# Mutating a minibinder against the copper chaperone PCu(A)C

The binder covers a patch of strands and loops on PCu(A)C, a copper chaperone from Pikeienuella. The strands present methionines, aromatic rings and glycines, while the loops offer backbone groups, threonines and basic side chains.

Target sequence: MKLKLLAAAFAALLPMSAAADHSGHAAGDGAIMAVHPYAFATAATAKTGGAYVSLENHGPADRLVGVKSDVAAKVELHESLQEDGVMKMRAVEGLPLPEDGAIEMAPGGYHIMLMGLHRPLVEGESVPITLVFESGAELEVETPVKARGEMGGHADHSGHSGHSGMKKSD

Starting minibinder, 84 residues: DKIEEYIKIAYALLKILQKLLQNTKDPEIKHSIFFIYLELQSKLEKAEEGGDDDEDFIEEFYTFIQEVTKEIFFYVFLLIQQNQ

Here is the predicted structure of the unmutated complex.
């Protein structure tokens, strides 16, 4: 029997006392921030892709309950499961995001599965991904697409970053 | 006719991808191979449920098979380099 830590959803008190009067919202004016978001490029005819949007919460406790993007027909939060010689993935209902907590997304762990891509994910482009929280908050993240199998695209590895000064990320 | 040949190739590629998944320890590489595996599996299922009447799908399937073949060569090369 798997012992899942079923984090109880705690209702967060949202102090919405601040009035925003800017001509546009500054990115990240909420307390939940995306950390190092990325996706992998897909083959030209692939219909399935993956993205990783780790989160840090600097505000009240909340819960990640949904993900969406217009780049695919179906977008779900998934978890990788490891069994000897067998890798499986399953949909995840939601992830707790405690006060001062984080959600780590990485290969082999939690990820965003993009099913039924309308177009391939191309290295150097970005994927808009919206994260939906139990509180009703939403976070829009422009998620950079990086090369599949970083070893194949190793030419732009950190060994050149010190003096080339080229920034391809957005 | 063509679709039947592509189906046979896709089954062979699935077996190769399964072996790569079993022999790859790098999580990023393993995850990338698994997404390719899932996509190939999905296209194979569509092909087997009667994709022979859809020329656009047949071309898409063939193109994807070519891309997977290139990806397999690439990952095989990487694994050989890592296992020396």
């Amino acid at each position: 029997m798997k012992l899942k830590l079923l984090a109880a959803a705690f209702a967060a008190l949202l102090p919405m006392s601040a009035a925003a009067d800017h001509s546009g919202h500054a990115a990240g004016d909420g307390a939940i921030m995306a950390v190092h978001p990325y996706a992998f490029a897909t083959a030209a005819t692939a219909k399935t892709g993956g993205a990783y949007v780790s989160l840090e919460n600097h505000g009240p406790a909340d819960r990640l309950v949904g993900v969406k993007s217009d780049v695919a027909a179906k977008v779900e939060l998934h978890e990788s499961l490891q069994e000897d010689g067998v890798m499986k993935m399953r949909a995840v209902e939601g992830l707790p995001l405690p006060e001062d907590g984080a959600i780590e997304m990485a290969p082999g762990g939690y990820h965003i599965m993009l099913m039924g891509l309308h177009r391939p994910l191309v290295e150097g482009e970005s994927v808009p991904i919206t994260l939906v929280f139990e509180s009703g908050a939403e976070l829009e993240v422009e998620t950079p697409v990086k090369a599949r199998g970083e070893m194949g695209g190793h030419a732009d590895h950190s060994g050149h970053s010190g003096h080339s000064g080229m920034k391809k990320s957005d | 006719d063509k679709i039947e040949e592509y189906i046979k190739i896709a089954y062979a590629l699935l077996k190769i991808l399964q072996k790569l998944l079993q022999n790859t320890k790098d999580p990023e590489i393993k995850h990338s191979i698994f997404f390719i595996y899932l996509e190939l599996q999905s296209k194979l299922e569509k092909a087997e449920e009667g994709g022979d009447d859809d020329e656009d799908f047949i071309e898409e399937f063939y193109t994807f098979i070519q891309e997977v073949t290139k990806e397999i060569f690439f990952y095989v090369f990487l694994l050989i380099q890592q296992n020396q």

All structures and binding effects here are model predictions, and experiments might show something different. Each trial mutates the parent sequence, meaning the best binder so far.

## Trial 1: H31→T

Problem: What does threonine do in place of H31 on helix 2?

Solution: Predicted binding is essentially unchanged. Histidine hydrogen-bonds to target Y52 and rests against M87, M89, P107 and H111, whereas threonine only grazes this pocket. The contacts do not explain why that loss is tolerated.

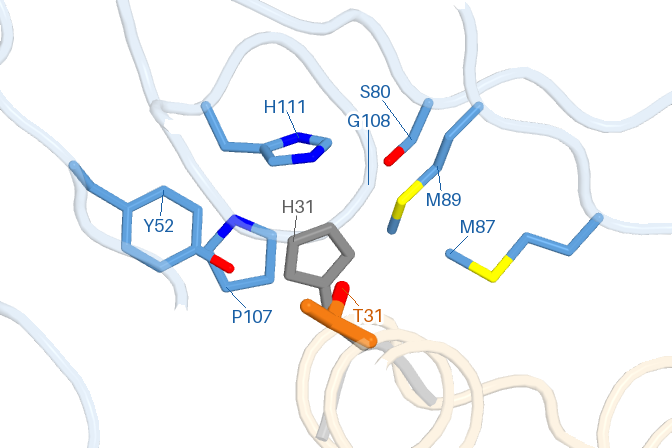
H31→T near target Y52, M89 and H111, with the old side chain gray, the new one orange and target residues blue. The close-ups each come from a single predicted structure, whose polar contacts are dashed; the text follows the consensus of the predictions, so the two can differ.

## Trial 2: H31→E and E67→D

Problem: How does H31→E fare alongside E67→D on helix 3?

Solution: The pair is predicted to boost binding and joins the parent sequence. Binder E31 keeps the hydrogen bond to target Y52 and adds others to S80 and the G108 backbone. Binder D67 touches target T45, giving up glutamate's bonds to the A44 and T45 backbone. Neither mutation can be credited alone.

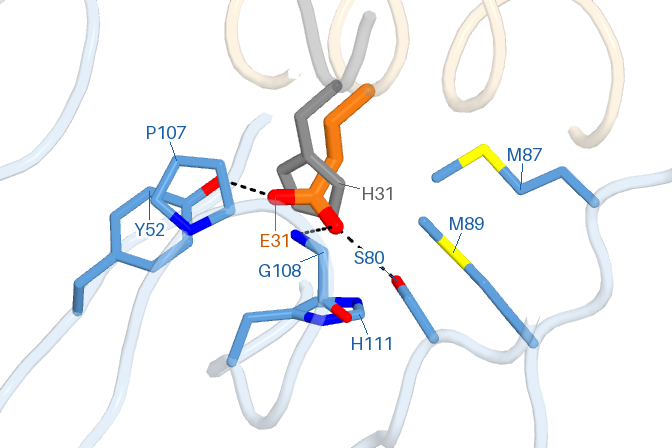
H31→E among target Y52, S80 and G108.

## Trial 3: E71→W

Problem: What follows from tryptophan replacing E71 on helix 3?

Solution: The variant is predicted to bind worse. Glutamate touches target A43 and forms a salt bridge with R148, which tryptophan cannot make. That loss is a plausible cause, though the variant has no reliable placement.

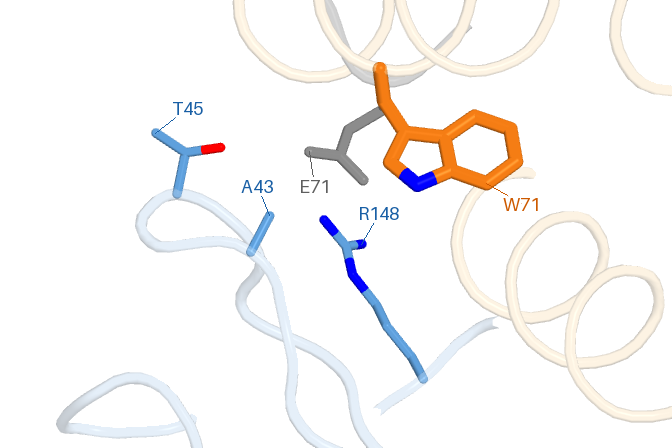
E71→W laid onto the parent's pose, near target A43 and R148.

## Trial 4: E71→D

Problem: What if E71 becomes the shorter acid, aspartate?

Solution: This is predicted to diminish binding. The charge remains but may no longer reach target R148, a tentative reading because the pose is uncertain.

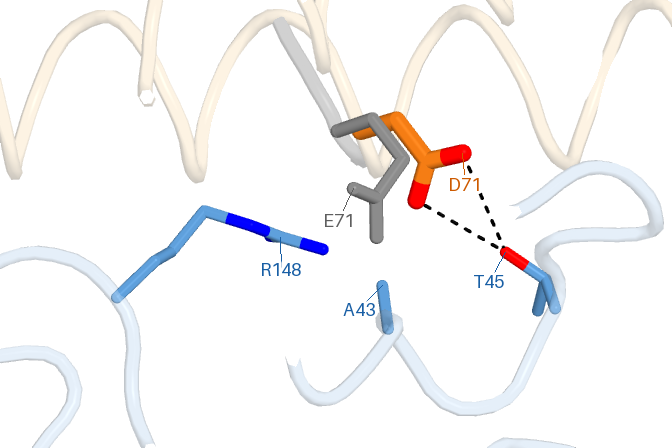
E71→D beside target A43, T45 and R148.

## Trial 5: E31→D and F35→N

Problem: How do these two smaller side chains fare on helix 2?

Solution: Together they are predicted to diminish binding sharply, and no dependable pose emerges. Aspartate may fall short of target Y52 and S80, while asparagine removes a ring that covers target G49, G50, M89 and M113. Their effects cannot be separated.

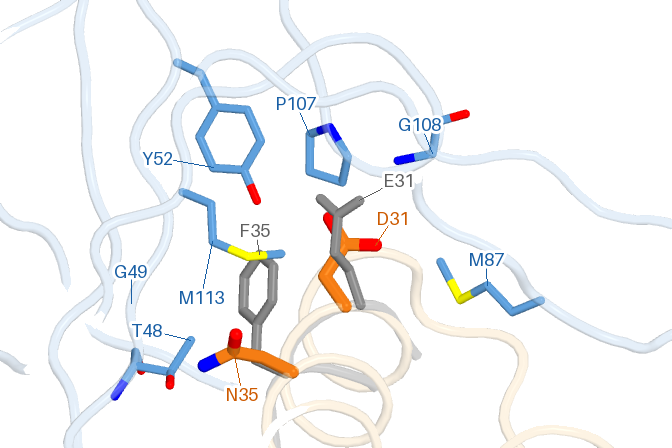
E31→D and F35→N laid onto the parent's pose, near target G49, Y52 and M113.

## Trial 6: D26→E

Problem: What does lengthening the binder's loop residue D26 do?

Solution: Predicted binding stays about level. Aspartate only brushes target M151 and glutamate finds no lasting partner, so little seems to be at stake.

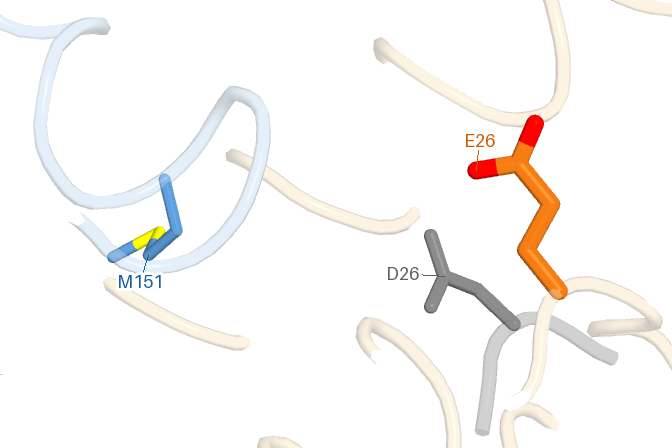
D26→E with target M151.

## Trial 7: F34→V

Problem: How does valine compare with F34 on helix 2?

Solution: It is predicted to bind worse. Phenylalanine lies across target M87, K88 and M89. Valine probably covers less of this surface, although the variant's placement is unclear.

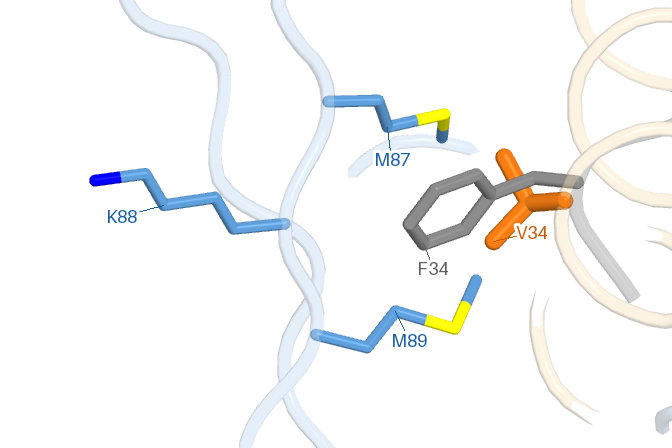
F34→V laid onto the parent's pose, beside target M87, K88 and M89.

## Trial 8: S32→L

Problem: What happens when S32 on helix 2 becomes leucine?

Solution: The mutation is predicted to boost binding greatly and is carried forward. Serine has no consistent partner, whereas leucine reaches target F40 and R148. It likely buries nonpolar surface against the ring and arginine's hydrocarbon stem.

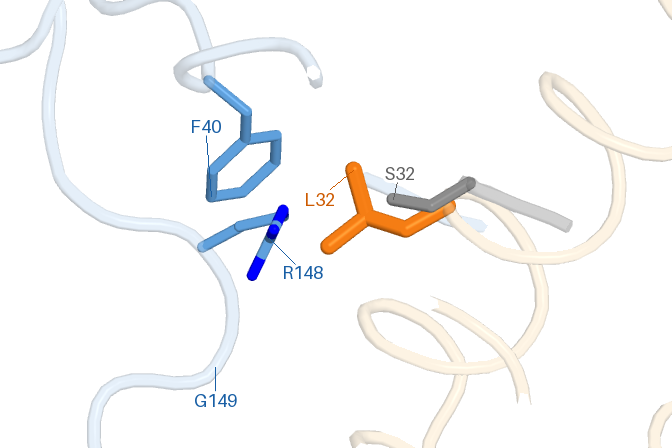
S32→L with target F40, R148 and G149.

## Trial 9: L78→A

Problem: What comes of trimming L78 on helix 3 to alanine?

Solution: Binding is predicted to diminish. Leucine's contact with target M151 disappears, as does the packing of binder E39 on target T48 and of binder E71 on target A43. The longer side chain may help seat the binder.

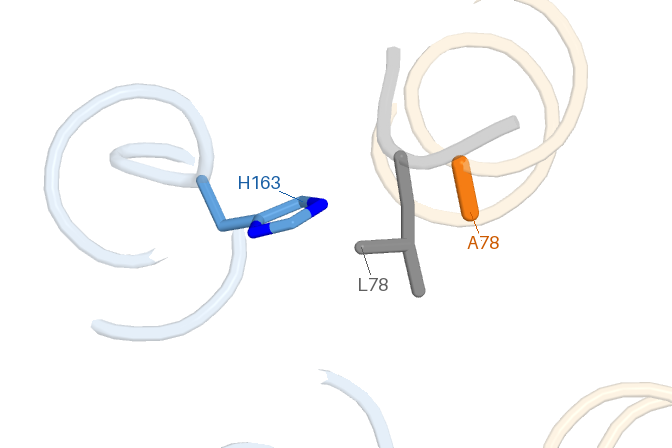
L78→A with target H163, the old binder laid onto the new pose.

## Trial 10: F64→E

Problem: How does the binder respond to glutamate replacing F64 on helix 3?

Solution: It is predicted to bind worse. The ring's contact with target A46 goes, along with binder D67's bond to the target T45 backbone, although binder L38 now meets target M89. A charge here may unsettle packing beside the target loop.

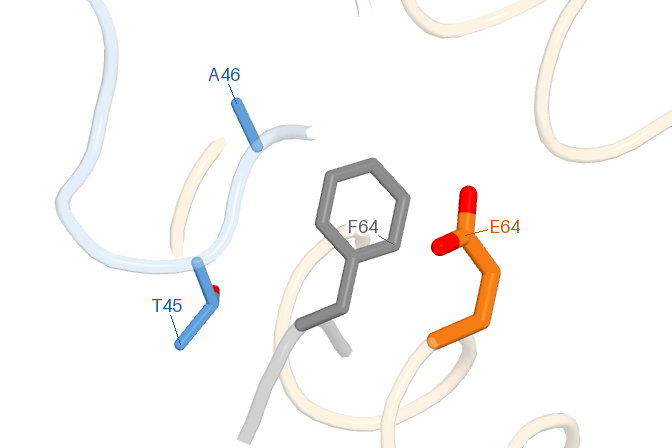
F64→E near target T45 and A46.

## Trial 11: L32→Q

Problem: What if the binder's L32 becomes polar glutamine?

Solution: The swap is predicted to diminish binding. Glutamine still touches target F40 and R148, suggesting that nonpolar character matters beyond simple reach. Elsewhere, binder D67 loses its bond to the target T45 backbone.

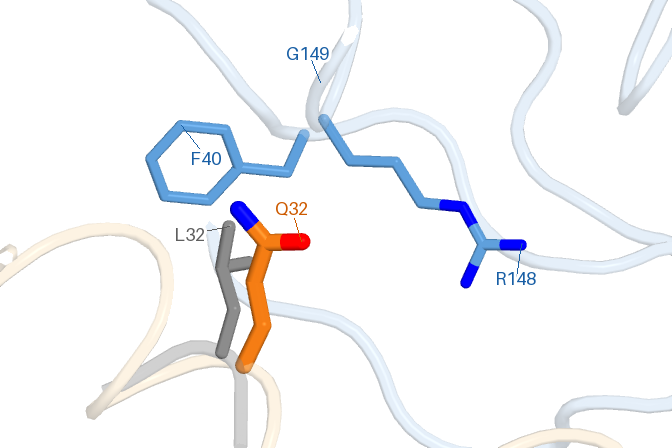
L32→Q beside target F40 and R148.

## Trial 12: E71→K

Problem: What does reversing the charge of binder E71 do?

Solution: This variant is predicted to bind far worse. The salt bridge is gone, and lysine probably repels target R148. The binder shifts, its E31 pairing with that arginine and its L32 leaving target F40.

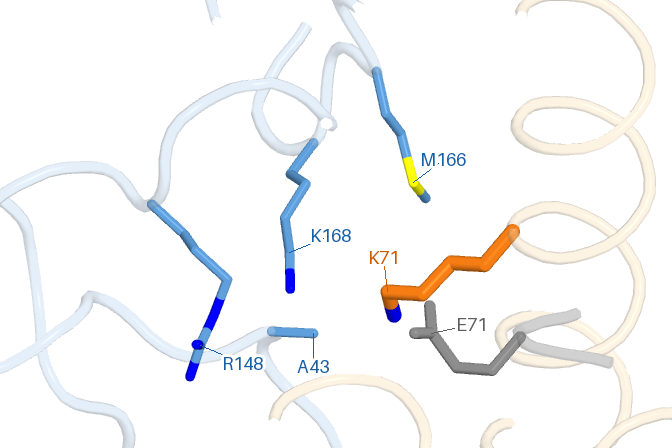
E71→K with target A43, R148, M166 and K168.

## Trial 13: E71→Y

Problem: How does tyrosine fare at that same position?

Solution: Much worse binding is predicted. Tyrosine offers no charge to target R148 and merely skims M151, G152 and H154. The binder moves, again separating its L32 from target F40.

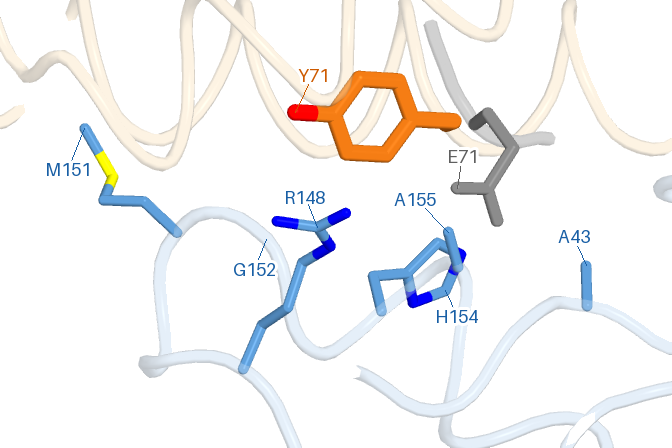
E71→Y with target R148, M151, G152 and H154.

## Trial 14: E39→D

Problem: What results from shortening E39 on helix 2?

Solution: Aspartate is predicted to boost binding substantially and enters the parent sequence. It keeps the hydrogen bonds to target T48 and the K47 and T48 backbone, while losing contact with A46. The contacts alone do not explain the gain; perhaps a shorter side chain sacrifices less freedom to make the same bonds.

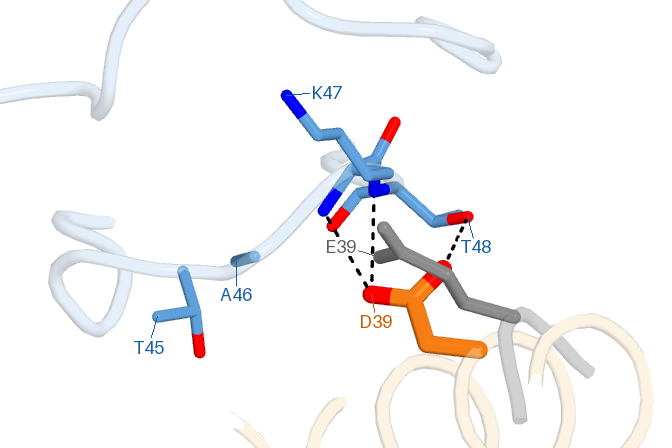
E39→D beside target A46, K47 and T48.

## Trial 15: L21→I

Problem: What does isoleucine do in place of L21 on helix 1?

Solution: Predicted binding hardly moves, so leucine stays. Isoleucine reaches target M87 where leucine has no stable contact, showing that an extra contact need not bring a benefit.

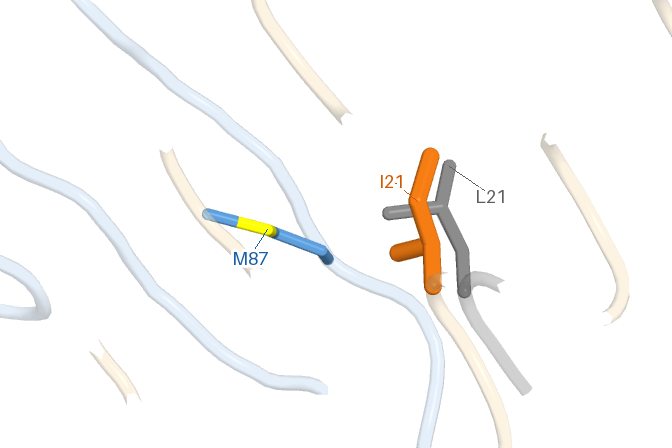
L21→I with target M87.

## Trial 16: F74→L

Problem: How does leucine compare with F74 on helix 3?

Solution: The two are predicted to bind similarly, and phenylalanine stays. Its ring leans on target R148, which leucine scarcely reaches, so close packing here appears dispensable.

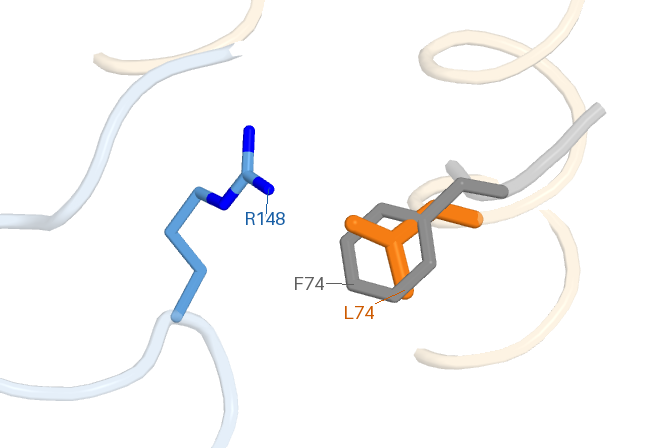
F74→L beside target R148.

## Trial 17: Q81→I

Problem: What if Q81, late in helix 3, becomes isoleucine?

Solution: No appreciable change in binding is predicted. Neither side chain engages the target steadily, and the parent sequence stands.

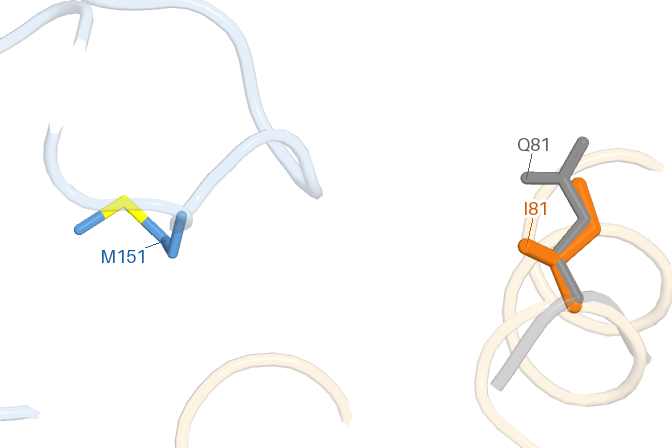
Q81→I with target M151.

## Trial 18: L32→E and F74→Q

Problem: What happens when both of these binder positions turn polar?

Solution: The combination is predicted to diminish binding severely. Binder E32 still meets target F40 and R148, but binder Q74 loses the arginine, and the pose shifts. A charge against target F40 may be costly, though this trial isolates neither mutation.

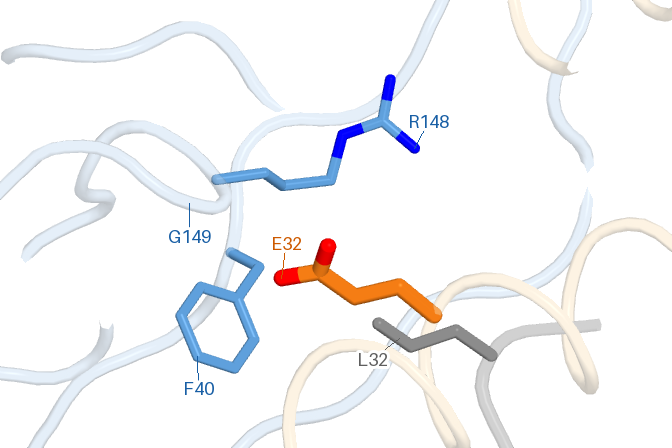
L32→E near target F40, R148 and G149.

## The final design

The best design carries H31→E, S32→L, E39→D and E67→D. It is predicted to bind far better than the start, with a confidently modelled interface.

Final sequence: DKIEEYIKIAYALLKILQKLLQNTKDPEIKELIFFIYLDLQSKLEKAEEGGDDDEDFIEEFYTFIQDVTKEIFFYVFLLIQQNQ

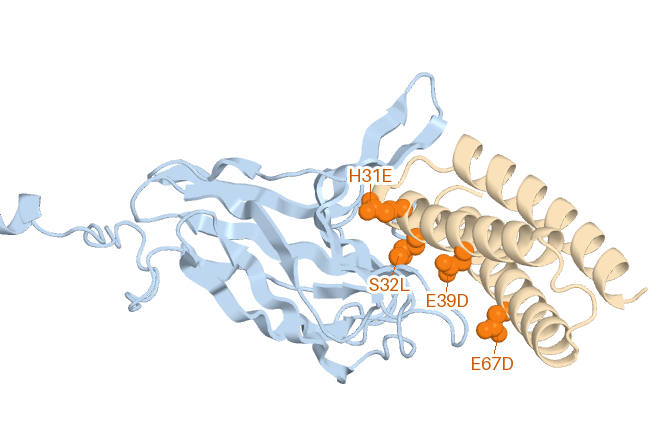
The whole final complex, with the target pale blue, the binder pale orange and side chains that differ from the start as orange spheres.

## What this target wants from a binder

On helix 2, the predictions favor nonpolar packing: leucine at 32 against target F40 and R148, and phenylalanine at 34 over target M87 and M89. Binder F35 covers target G49, G50 and M113, though its role is never tested alone.

They also favor acids of particular lengths: aspartate at binder position 39 for target K47 and T48, and glutamate at 71 for target R148. Binder E31 and D67 are supported as a pair, the first bonding to target Y52, H111 and G108 in the final model and the second to target T45.

The predictions argue against replacing binder E71, even with aspartate, making position 32 polar, shrinking F34 to valine or L78 to alanine, and putting an acid at position 64.